The binder covers a mostly helical surface on an ATPase from the TACK group of archaea, along with a few nearby loop residues. It is an antibody Fv with a heavy chain (HC) and a light chain (LC), each numbered sequentially. All structures and outcomes here are computed, and none has been checked by experiment.

The target sequence, which may be a single domain: MVVKVVKRNGSVEEFAREKLVTSILKTGSDLCTARELAEEVERHFAGRDEVKSEEIRSKVLELLKEKDVRLYENWIVYDRAVKKRL

The starting design: VH: QVQLKESGPGLVQPSQTLSLTCTVSGFSSTVYIDNWVRQATGRGLEWMGGVARSGETFYNSALKSRLTITRDTSKSQVFLKMHSLQSEDTATYYCARDTLLDSSYNLIMVAWGQGTTVTVSS VL: DIQMTQSPASLSASLGETVTIECRASEDIDDYLAWYQQKPGKSPQLLIYNADNLFTGVPSRFSGSGSGTQYSLKINSLQSEDVASYFCQHNYSVPETFGGGTKLELK

Predicted starting complex, target first:
């Protein structure tokens, strides 16, 4: 089942794992880590019809902080550059 | 909590290079960006650029060709160098820290220095 | 770049009045908007962040509202210490940009 992402402006798009992988890579992670985290985010929201983009962002940051606090800090610093991806 | 103070020359000549220092003291979150913002008489506030704790820099594209922002972590200092000064670069220059305020994970420009006035005079 | 258009450029009001300052973004900024107060000779001070969150220590007579491209700062029951210039700012994307300011004066 394809999860729909609801943006703050009300627009809706399909969840794209590879967009999330790309966003995580920009924090400086290796590809394996980026794919593992993106997959875990997808599993976390499995069974949901719609998820707000804020929920995805919060879950990603939670997982990044647990995995590597450097990646978490990098995401927050670069958020302005990655905003239109999720 | 965190305090910022700008220092540098008050008067410079056209075509010269401006060098400013922002000295940061006190505690803030471990995630932050230190920014330079200027304010000319008759113009509003202009974000010039910033530098993260990691050293990564961000620039206003209008200024990028002549602007360099760096930091020295051991001295808690942030630097601005801007080449090819002209009279329209006359302004008050502020440093300001973007930091986290709450669980929104949005950096907000909370702490501002007092500013330093730079006059570019022929 | 996202342009921030602020209106009015200047405003005169009496003590106790309610005033509203408008800020329009050229693109949707998703509530990534801050308001600053700048008193004469002083640096800007944060009032409102994320469009409607009151910063700690700011009087409750200040409030923010809006979404998308249109935002407002409201000052209820104007006090003499509210004489200042007010600026909106987006922090949605690089470059962060400021509105042109609103100078508030007492009648």
């Amino acid at each position: 089942m394809v999860v729909k992402v609801v943006k703050r402006n009300g627009s809706v798009e399909e969840f794209a794992r590879e967009k999330l992988v790309t966003s995580i890579l920009k924090t400086g992670s290796d590809l394996c880590t980026a794919r593992e985290l993106a997959e875990e985010v997808e599993r976390h929201f499995a069974g949901r019809d719609e998820v707000k983009s804020e929920e995805i962002r919060s879950k990603v940051l939670e997982l990044l902080k647990e995995k590597d606090v450097r990646l978490y800090e990098n995401w927050i610093v670069y958020d302005r550059a990655v905003k239109k991806r999720l | 909590q965190v305090q910022l103070k700008e220092s540098g020359p008050g008067l410079v000549q056209p075509s010269q290079t401006l060098s400013l220092t922002c000295t940061v003291s006190g505690f803030s979150s471990t995630v932050y960006i230190d920014n330079w913002v200027r304010q000319a008489t008759g113009r509003g506030l202009e974000w010039m650029g910033g530098v993260a704790r990691s050293g990564e820099t961000f620039y206003n594209s209008a200024l990028k060709s002549r602007l360099t922002i760096t930091r020295d972590t051991s001295k808690s200092q942030v630097f601005l160098k801007m080449h090819s000064l002209q009279s329209e670069d006359t302004a008050t220059y502020y440093c300001a820290r973007d930091t986290l305020l709450d669980s929104s994970y949005n950096l907000i420009m909370v702490a501002w220095g007092q500013g330093t006035t730079v006059t570019v005079s022929s | 770049d996202i342009q921030m258009t602020q209106s009015p450029a200047s405003l005169s009001a009496s003590l106790g009045e309610t005033v509203t300052i408008e800020c329009r973004a050229s693109e949707d900024i998703d509530d990534y908007l801050a308001w600053y107060q700048q008193k004469p000779g002083k640096s800007p001070q944060l009032l409102i962040y994320n469009a409607d969150n009151l910063f700690t220590g700011v009087p409750s007579r200040f409030s923010g509202s809006g979404s998308g491209t249109q935002y407002s700062l409201k000052i209820n029951s104007l006090q003499s210490e509210d004489v200042a210039s007010y600026f909106c700012q987006h922090n949605y994307s690089v470059p962060e940009t400021f509105g042109g300011g609103t100078k508030l004066e007492l009648k």

Binder residues carry HC or LC, and all other numbered residues belong to the target. Each round modifies the best design so far and is judged against it.

What does phenylalanine in place of LC Ser93 do? It is predicted to be tolerated, with about the same rank. The serine, in CDR-L3, only grazes Arg80, whereas the ring rests against it. The added contact brings no evident benefit, and serine stays.

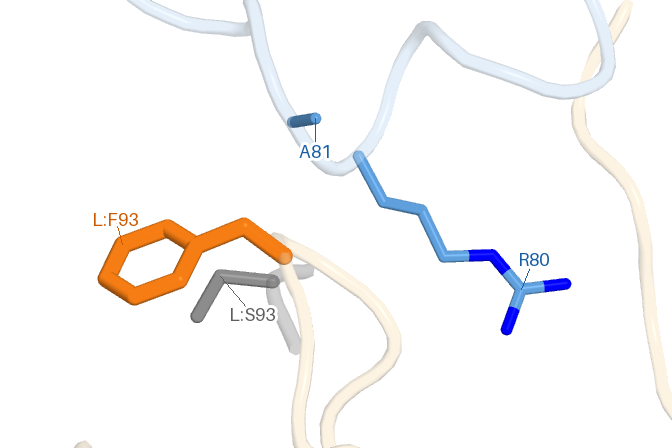
Phenylalanine in place of LC Ser93 near target Arg80 and Ala81, with the old side chain gray, the new one orange and target residues blue. Throughout, dashed lines are the polar contacts of just the one model drawn; the description keeps to bonds found in a majority of the models.

How does isoleucine in place of HC Tyr105 fare? It is predicted to weaken binding. This CDR-H3 tyrosine lies against Leu61 and Tyr72 and makes a backbone hydrogen bond to Arg57. Isoleucine trades these for contact with Ile76, and hydrogen bonds elsewhere disappear, including that of HC Ser104 to Arg57. A short, branched side chain probably fills this site less well than a flat ring, and tyrosine is retained.

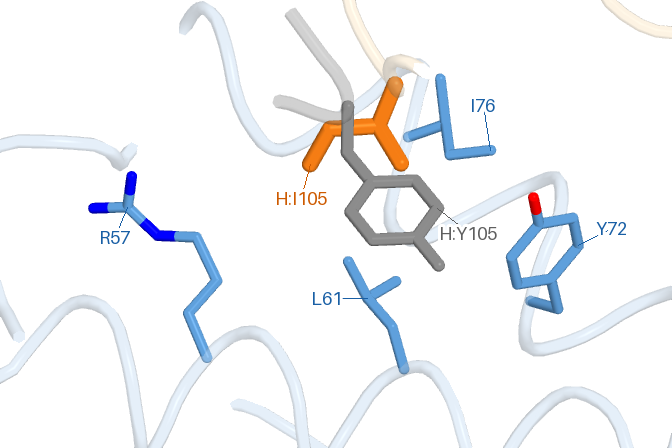
Isoleucine in place of HC Tyr105, with target Arg57, Leu61, Tyr72 and Ile76.

What follows from isoleucine in place of HC Ala52, glycine in place of HC Phe58, valine in place of HC Leu107 and glutamate in place of LC Tyr92? The result is a large predicted loss, and the set is dropped. Originally, HC Ala52 and HC Phe58 cover Val77, HC Leu107 touches Ile76, and LC Tyr92 lies along Lys83. Losing two rings and reshaping the other side chains could disrupt this packing, but the variant cannot be placed reliably, and no single change can be blamed.

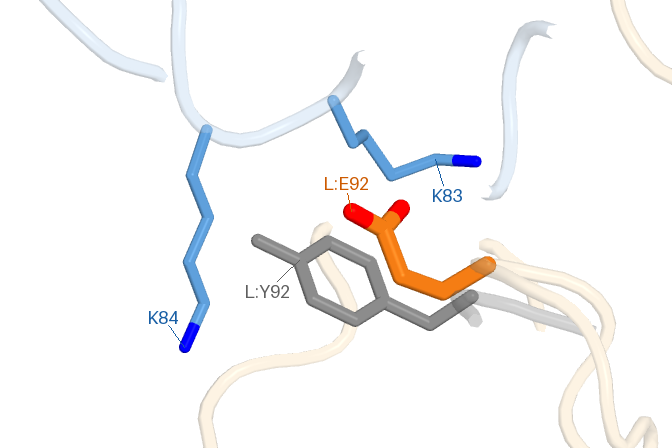
Glutamate in place of LC Tyr92, overlaid on the earlier pose, with target Lys83 and Lys84.

What about tryptophan in place of HC Phe58, leucine in place of HC Asp98, histidine in place of HC Leu100 and tyrosine in place of LC Asp28? Together they are predicted to be severely damaging and are discarded. Among the original residues, HC Asp98 forms a salt bridge with Arg80, HC Leu100 meets Ile76, HC Phe58 contacts Val77 and Tyr78, and LC Asp28 hydrogen-bonds to Asn9. Leucine cannot form that salt bridge, which is one plausible cause, though the new contacts are too uncertain to say.

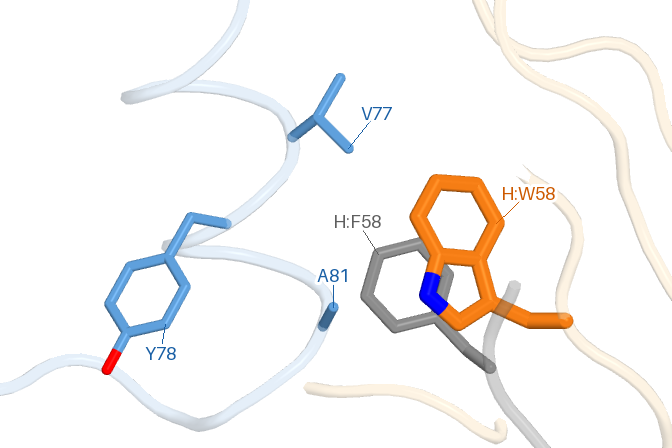
Tryptophan in place of HC Phe58, with target Val77, Tyr78 and Ala81.

How does the design respond to arginine in place of HC Val31, asparagine in place of LC Asp28 and isoleucine in place of LC Val94? It ranks far lower, so none is kept. HC Val31, in CDR-H1, normally sits against Glu73 and Ile76, while LC Asp28 bonds to Asn9 and LC Val94 touches Arg80. Arginine may be too long for the valine's spot despite the nearby glutamate. With no dependable pose and several changes at once, that remains a guess.

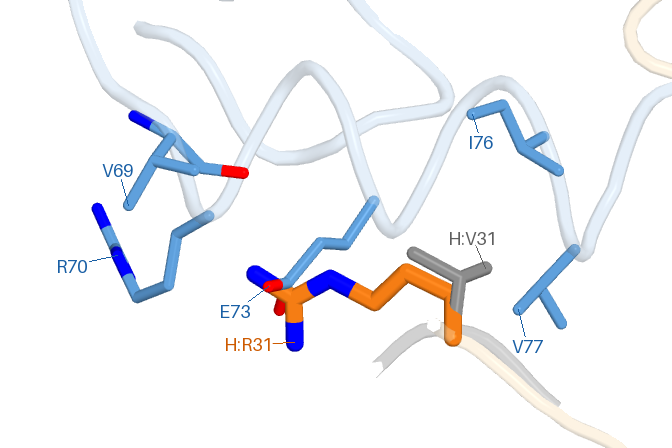
Arginine in place of HC Val31, overlaid on the earlier pose, with target residues including Glu73, Ile76 and Val77.

Does histidine in place of HC Thr30 matter? Predicted affinity hardly moves. Both residues merely brush Glu73, suggesting a peripheral position. The salt bridge from LC Glu27 to Lys84 also vanishes at no apparent cost. Threonine remains.

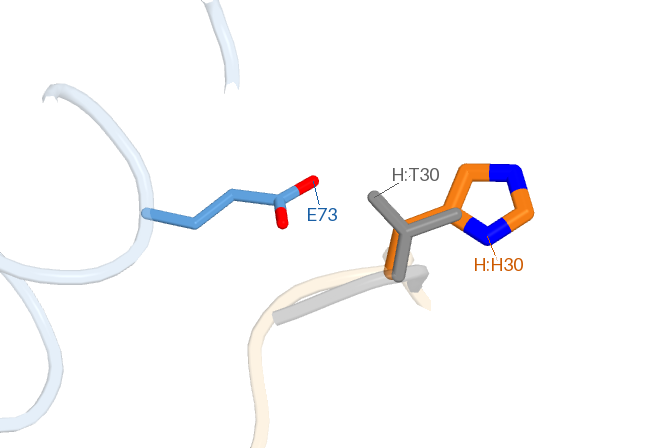
Histidine in place of HC Thr30, with target Glu73.

How does histidine in place of HC Tyr105 fare? It is predicted to be tolerated. Histidine preserves the backbone bond to Arg57 and the packing with Leu61 and Tyr72, and adds a hydrogen bond to Tyr72. Nearby, HC Leu100 shifts from Ile76 to Tyr72. Taken with the isoleucine result, this suggests that the site favors an aromatic ring. With no net gain, tyrosine stays.

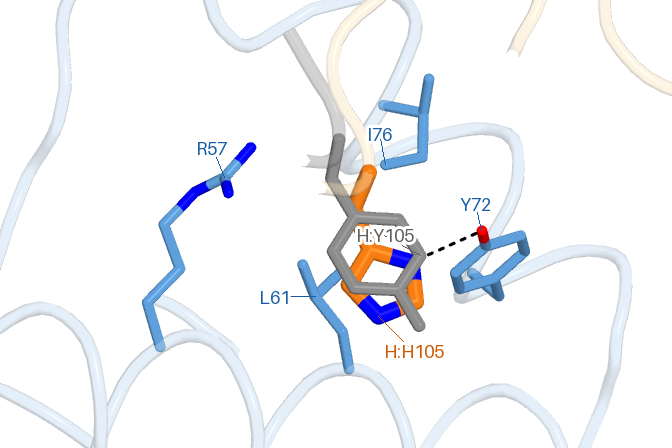
Histidine in place of HC Tyr105, with target Arg57, Leu61, Tyr72 and Ile76.

What comes of isoleucine in place of HC Thr30, valine in place of HC Ser104, asparagine in place of LC Asp28 and proline in place of LC Tyr32? Predicted affinity decreases sharply, and the changes are set aside. Beforehand, HC Ser104 makes a backbone hydrogen bond to Arg57, LC Asp28 bonds to Asn9, and LC Tyr32 leans on Lys83. Proline removes that aromatic ring and could distort CDR-L1, but no trustworthy complex emerges to separate its effect from the others.

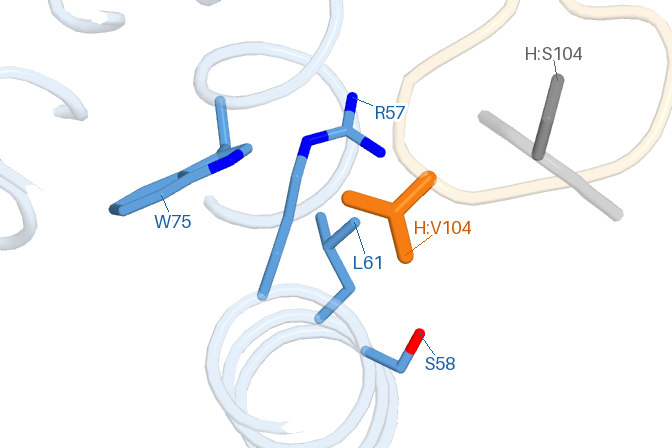
Valine in place of HC Ser104, overlaid on the earlier pose, with target Arg57, Ser58, Leu61 and Trp75.

What does leucine in place of LC Val94 do? It is predicted to strengthen binding and is carried forward. Valine contacts Arg80, while leucine reaches Ala81 too and forms a backbone-to-backbone hydrogen bond with Arg80. Some contacts elsewhere lapse, including the backbone bond from HC Leu107 to Arg80. The longer nonpolar side chain seems to seat CDR-L3 better against the end of this helix.

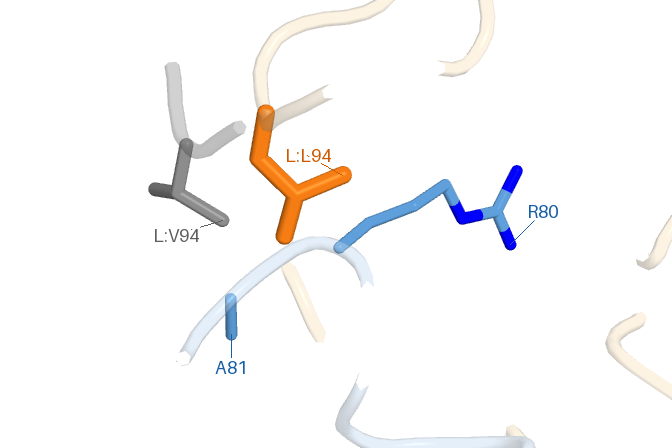
Leucine in place of LC Val94, with target Arg80 and Ala81.

What is the effect of arginine in place of HC Leu100? It is predicted to be highly damaging, so leucine stays. This CDR-H3 leucine nestles against Ile76, and the variant has no credible placement. A long, charged side chain is probably ill suited to that hydrophobic contact.

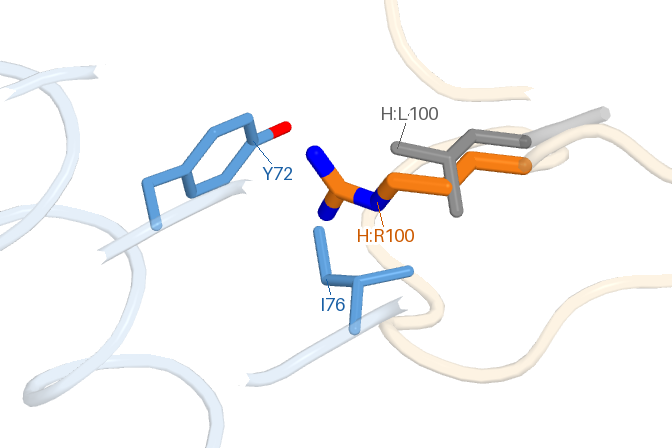
Arginine in place of HC Leu100, overlaid on the earlier pose, with target Tyr72 and Ile76.

And tryptophan in place of HC Leu107? This brings a large predicted loss and is not adopted. The leucine also lies against Ile76, while the tryptophan variant's position on the target is unresolved. Since both side chains are hydrophobic, the likelier problem is too little room for the bulky double ring.

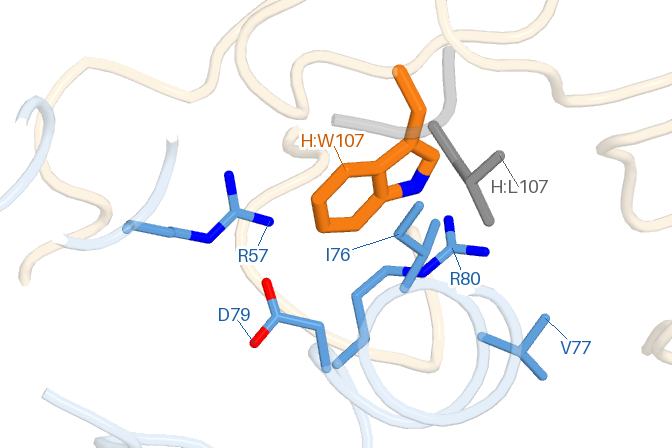
Tryptophan in place of HC Leu107, overlaid on the earlier pose, with target residues including Ile76, Val77 and Arg80.

What happens with aspartate in place of LC Glu96? Predicted affinity increases, and this becomes the best design so far. The CDR-L3 glutamate both packs against Arg80 and forms a salt bridge with it. Aspartate keeps just the salt bridge, while HC Ile33 and HC Leu107 now close in on Arg80, and LC Leu94 moves its backbone bond to Ala81. The shorter acid may leave room for these neighbors while still balancing the arginine's charge.

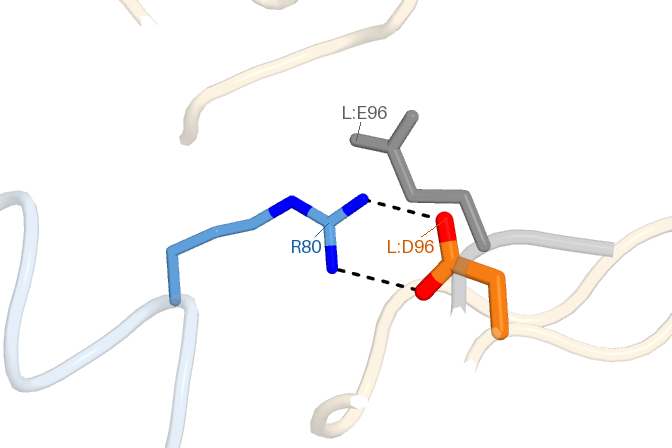
Aspartate in place of LC Glu96, with target Arg80.

How does aspartate in place of LC Asn91 fare? The design ranks about the same, and the change is not kept. By this stage the asparagine has only glancing contact with Arg80, as does the aspartate. The extra negative charge forms no salt bridge, which may explain its lack of effect.

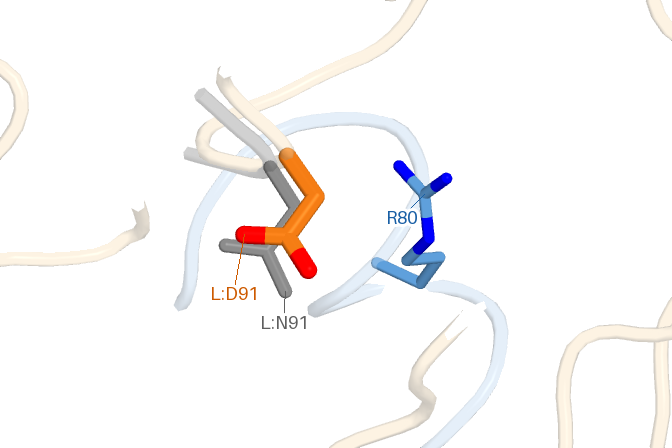
Aspartate in place of LC Asn91, with target Arg80.

What results from asparagine in place of HC Ser54, leucine in place of LC Glu27 and aspartate in place of LC Asn91? The combination is predicted to be advantageous, and all three are kept. In CDR-H2, the serine has no lasting target contact, whereas asparagine packs against Glu73, makes a backbone hydrogen bond to it and hydrogen-bonds to Asn74. HC Arg53 also meets Glu73. LC position 27 has no stable contact before or after, and LC Asp91, neutral on its own, still only skims Arg80. The new amide is thus the likeliest contributor, though it is never tested alone.

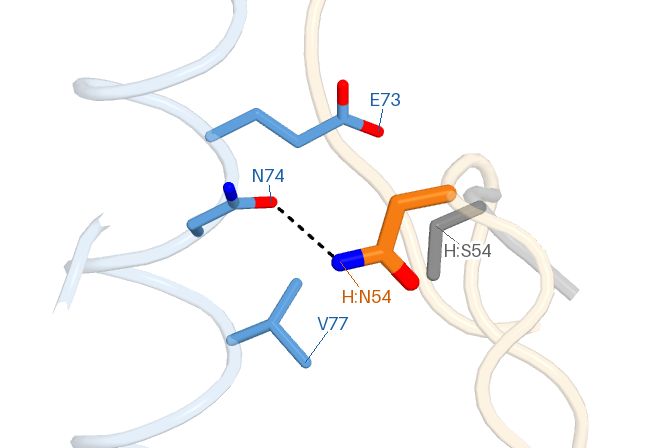
Asparagine in place of HC Ser54, with target Glu73, Asn74 and Val77.

Does isoleucine in place of HC Thr57 matter? It is predicted to be tolerated, without a gain. Neither side chain engages the target consistently from this CDR-H2 position, so the added hydrophobic surface presumably goes unused. Threonine is retained.

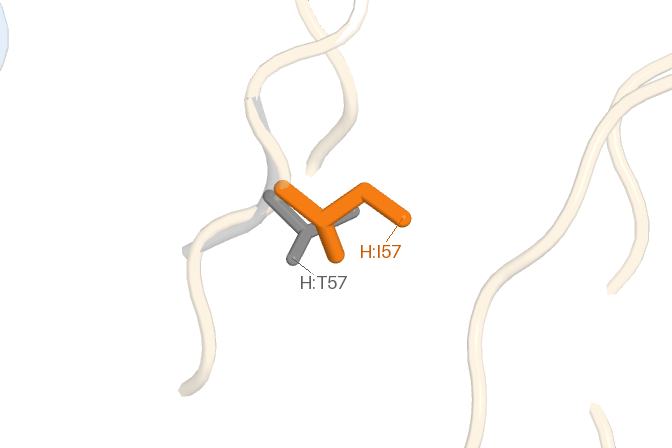
Isoleucine in place of HC Thr57, with no target residue near enough to draw.

What about threonine in place of HC Ser104, serine in place of HC Val110, glycine in place of LC Asp31 and lysine in place of LC Ser93? The design ranks higher, and all four are kept. HC Thr104 maintains the backbone bond to Arg57, and neighboring HC Tyr105 gains contact with Ile76. HC position 110 makes no regular contact either way, LC Lys93 only grazes Arg80 through Val82 as serine does, and LC Gly31 gives up a salt bridge with Arg8. These contacts do not clearly explain the predicted gain, and no one change can be credited.

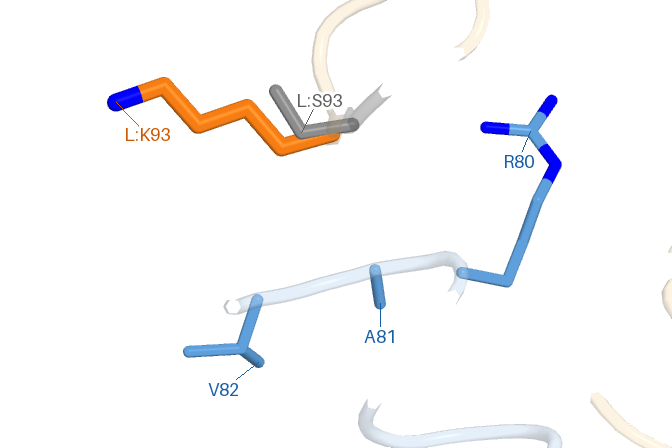
Lysine in place of LC Ser93, with target Arg80, Ala81 and Val82.

This last design is the best overall and ranks far higher than the start. It carries HC Asn54, Thr104 and Ser110, together with LC Leu27, Gly31, Asp91, Lys93, Leu94 and Asp96.

Its sequence: VH: QVQLKESGPGLVQPSQTLSLTCTVSGFSSTVYIDNWVRQATGRGLEWMGGVARNGETFYNSALKSRLTITRDTSKSQVFLKMHSLQSEDTATYYCARDTLLDSTYNLIMSAWGQGTTVTVSS VL: DIQMTQSPASLSASLGETVTIECRASLDIDGYLAWYQQKPGKSPQLLIYNADNLFTGVPSRFSGSGSGTQYSLKINSLQSEDVASYFCQHDYKLPDTFGGGTKLELK

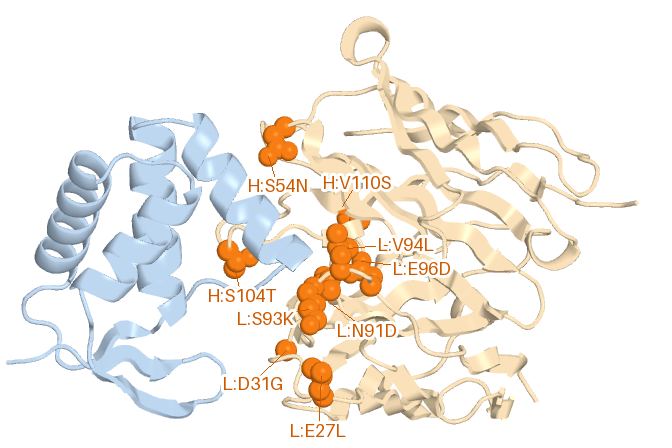
The final complex, with the target pale blue, the binder pale orange and side chains that differ from the start as orange spheres.

The predictions favor a binder that surrounds Arg80 with short acids, at HC 98 and LC 96, and with aliphatic packing from HC Ile33 and HC Leu107. Beside it, Ile76 and Val77 take nonpolar partners: leucines at HC 100 and 107, plus HC Val31, HC Ala52 and HC Phe58. Leucine at LC 94 suits Ala81. Against Leu61 and Tyr72, an aromatic ring at HC 105 is preferred, with backbone bonds from HC 104 and 105 to Arg57.

Around this core, the final model pairs Glu73 and Asn74 with polar side chains at HC 53 and 54, Arg8 with LC Asp30, and Lys84 with LC Tyr92, although these contacts are not tested individually. The predictions argue against arginine at HC 100, tryptophan at HC 107, isoleucine at HC 105, and combinations that replace several established packing or salt-bridging residues at once. Single changes at the fringe, such as HC 30, HC 57 and LC 93, are predicted to offer little.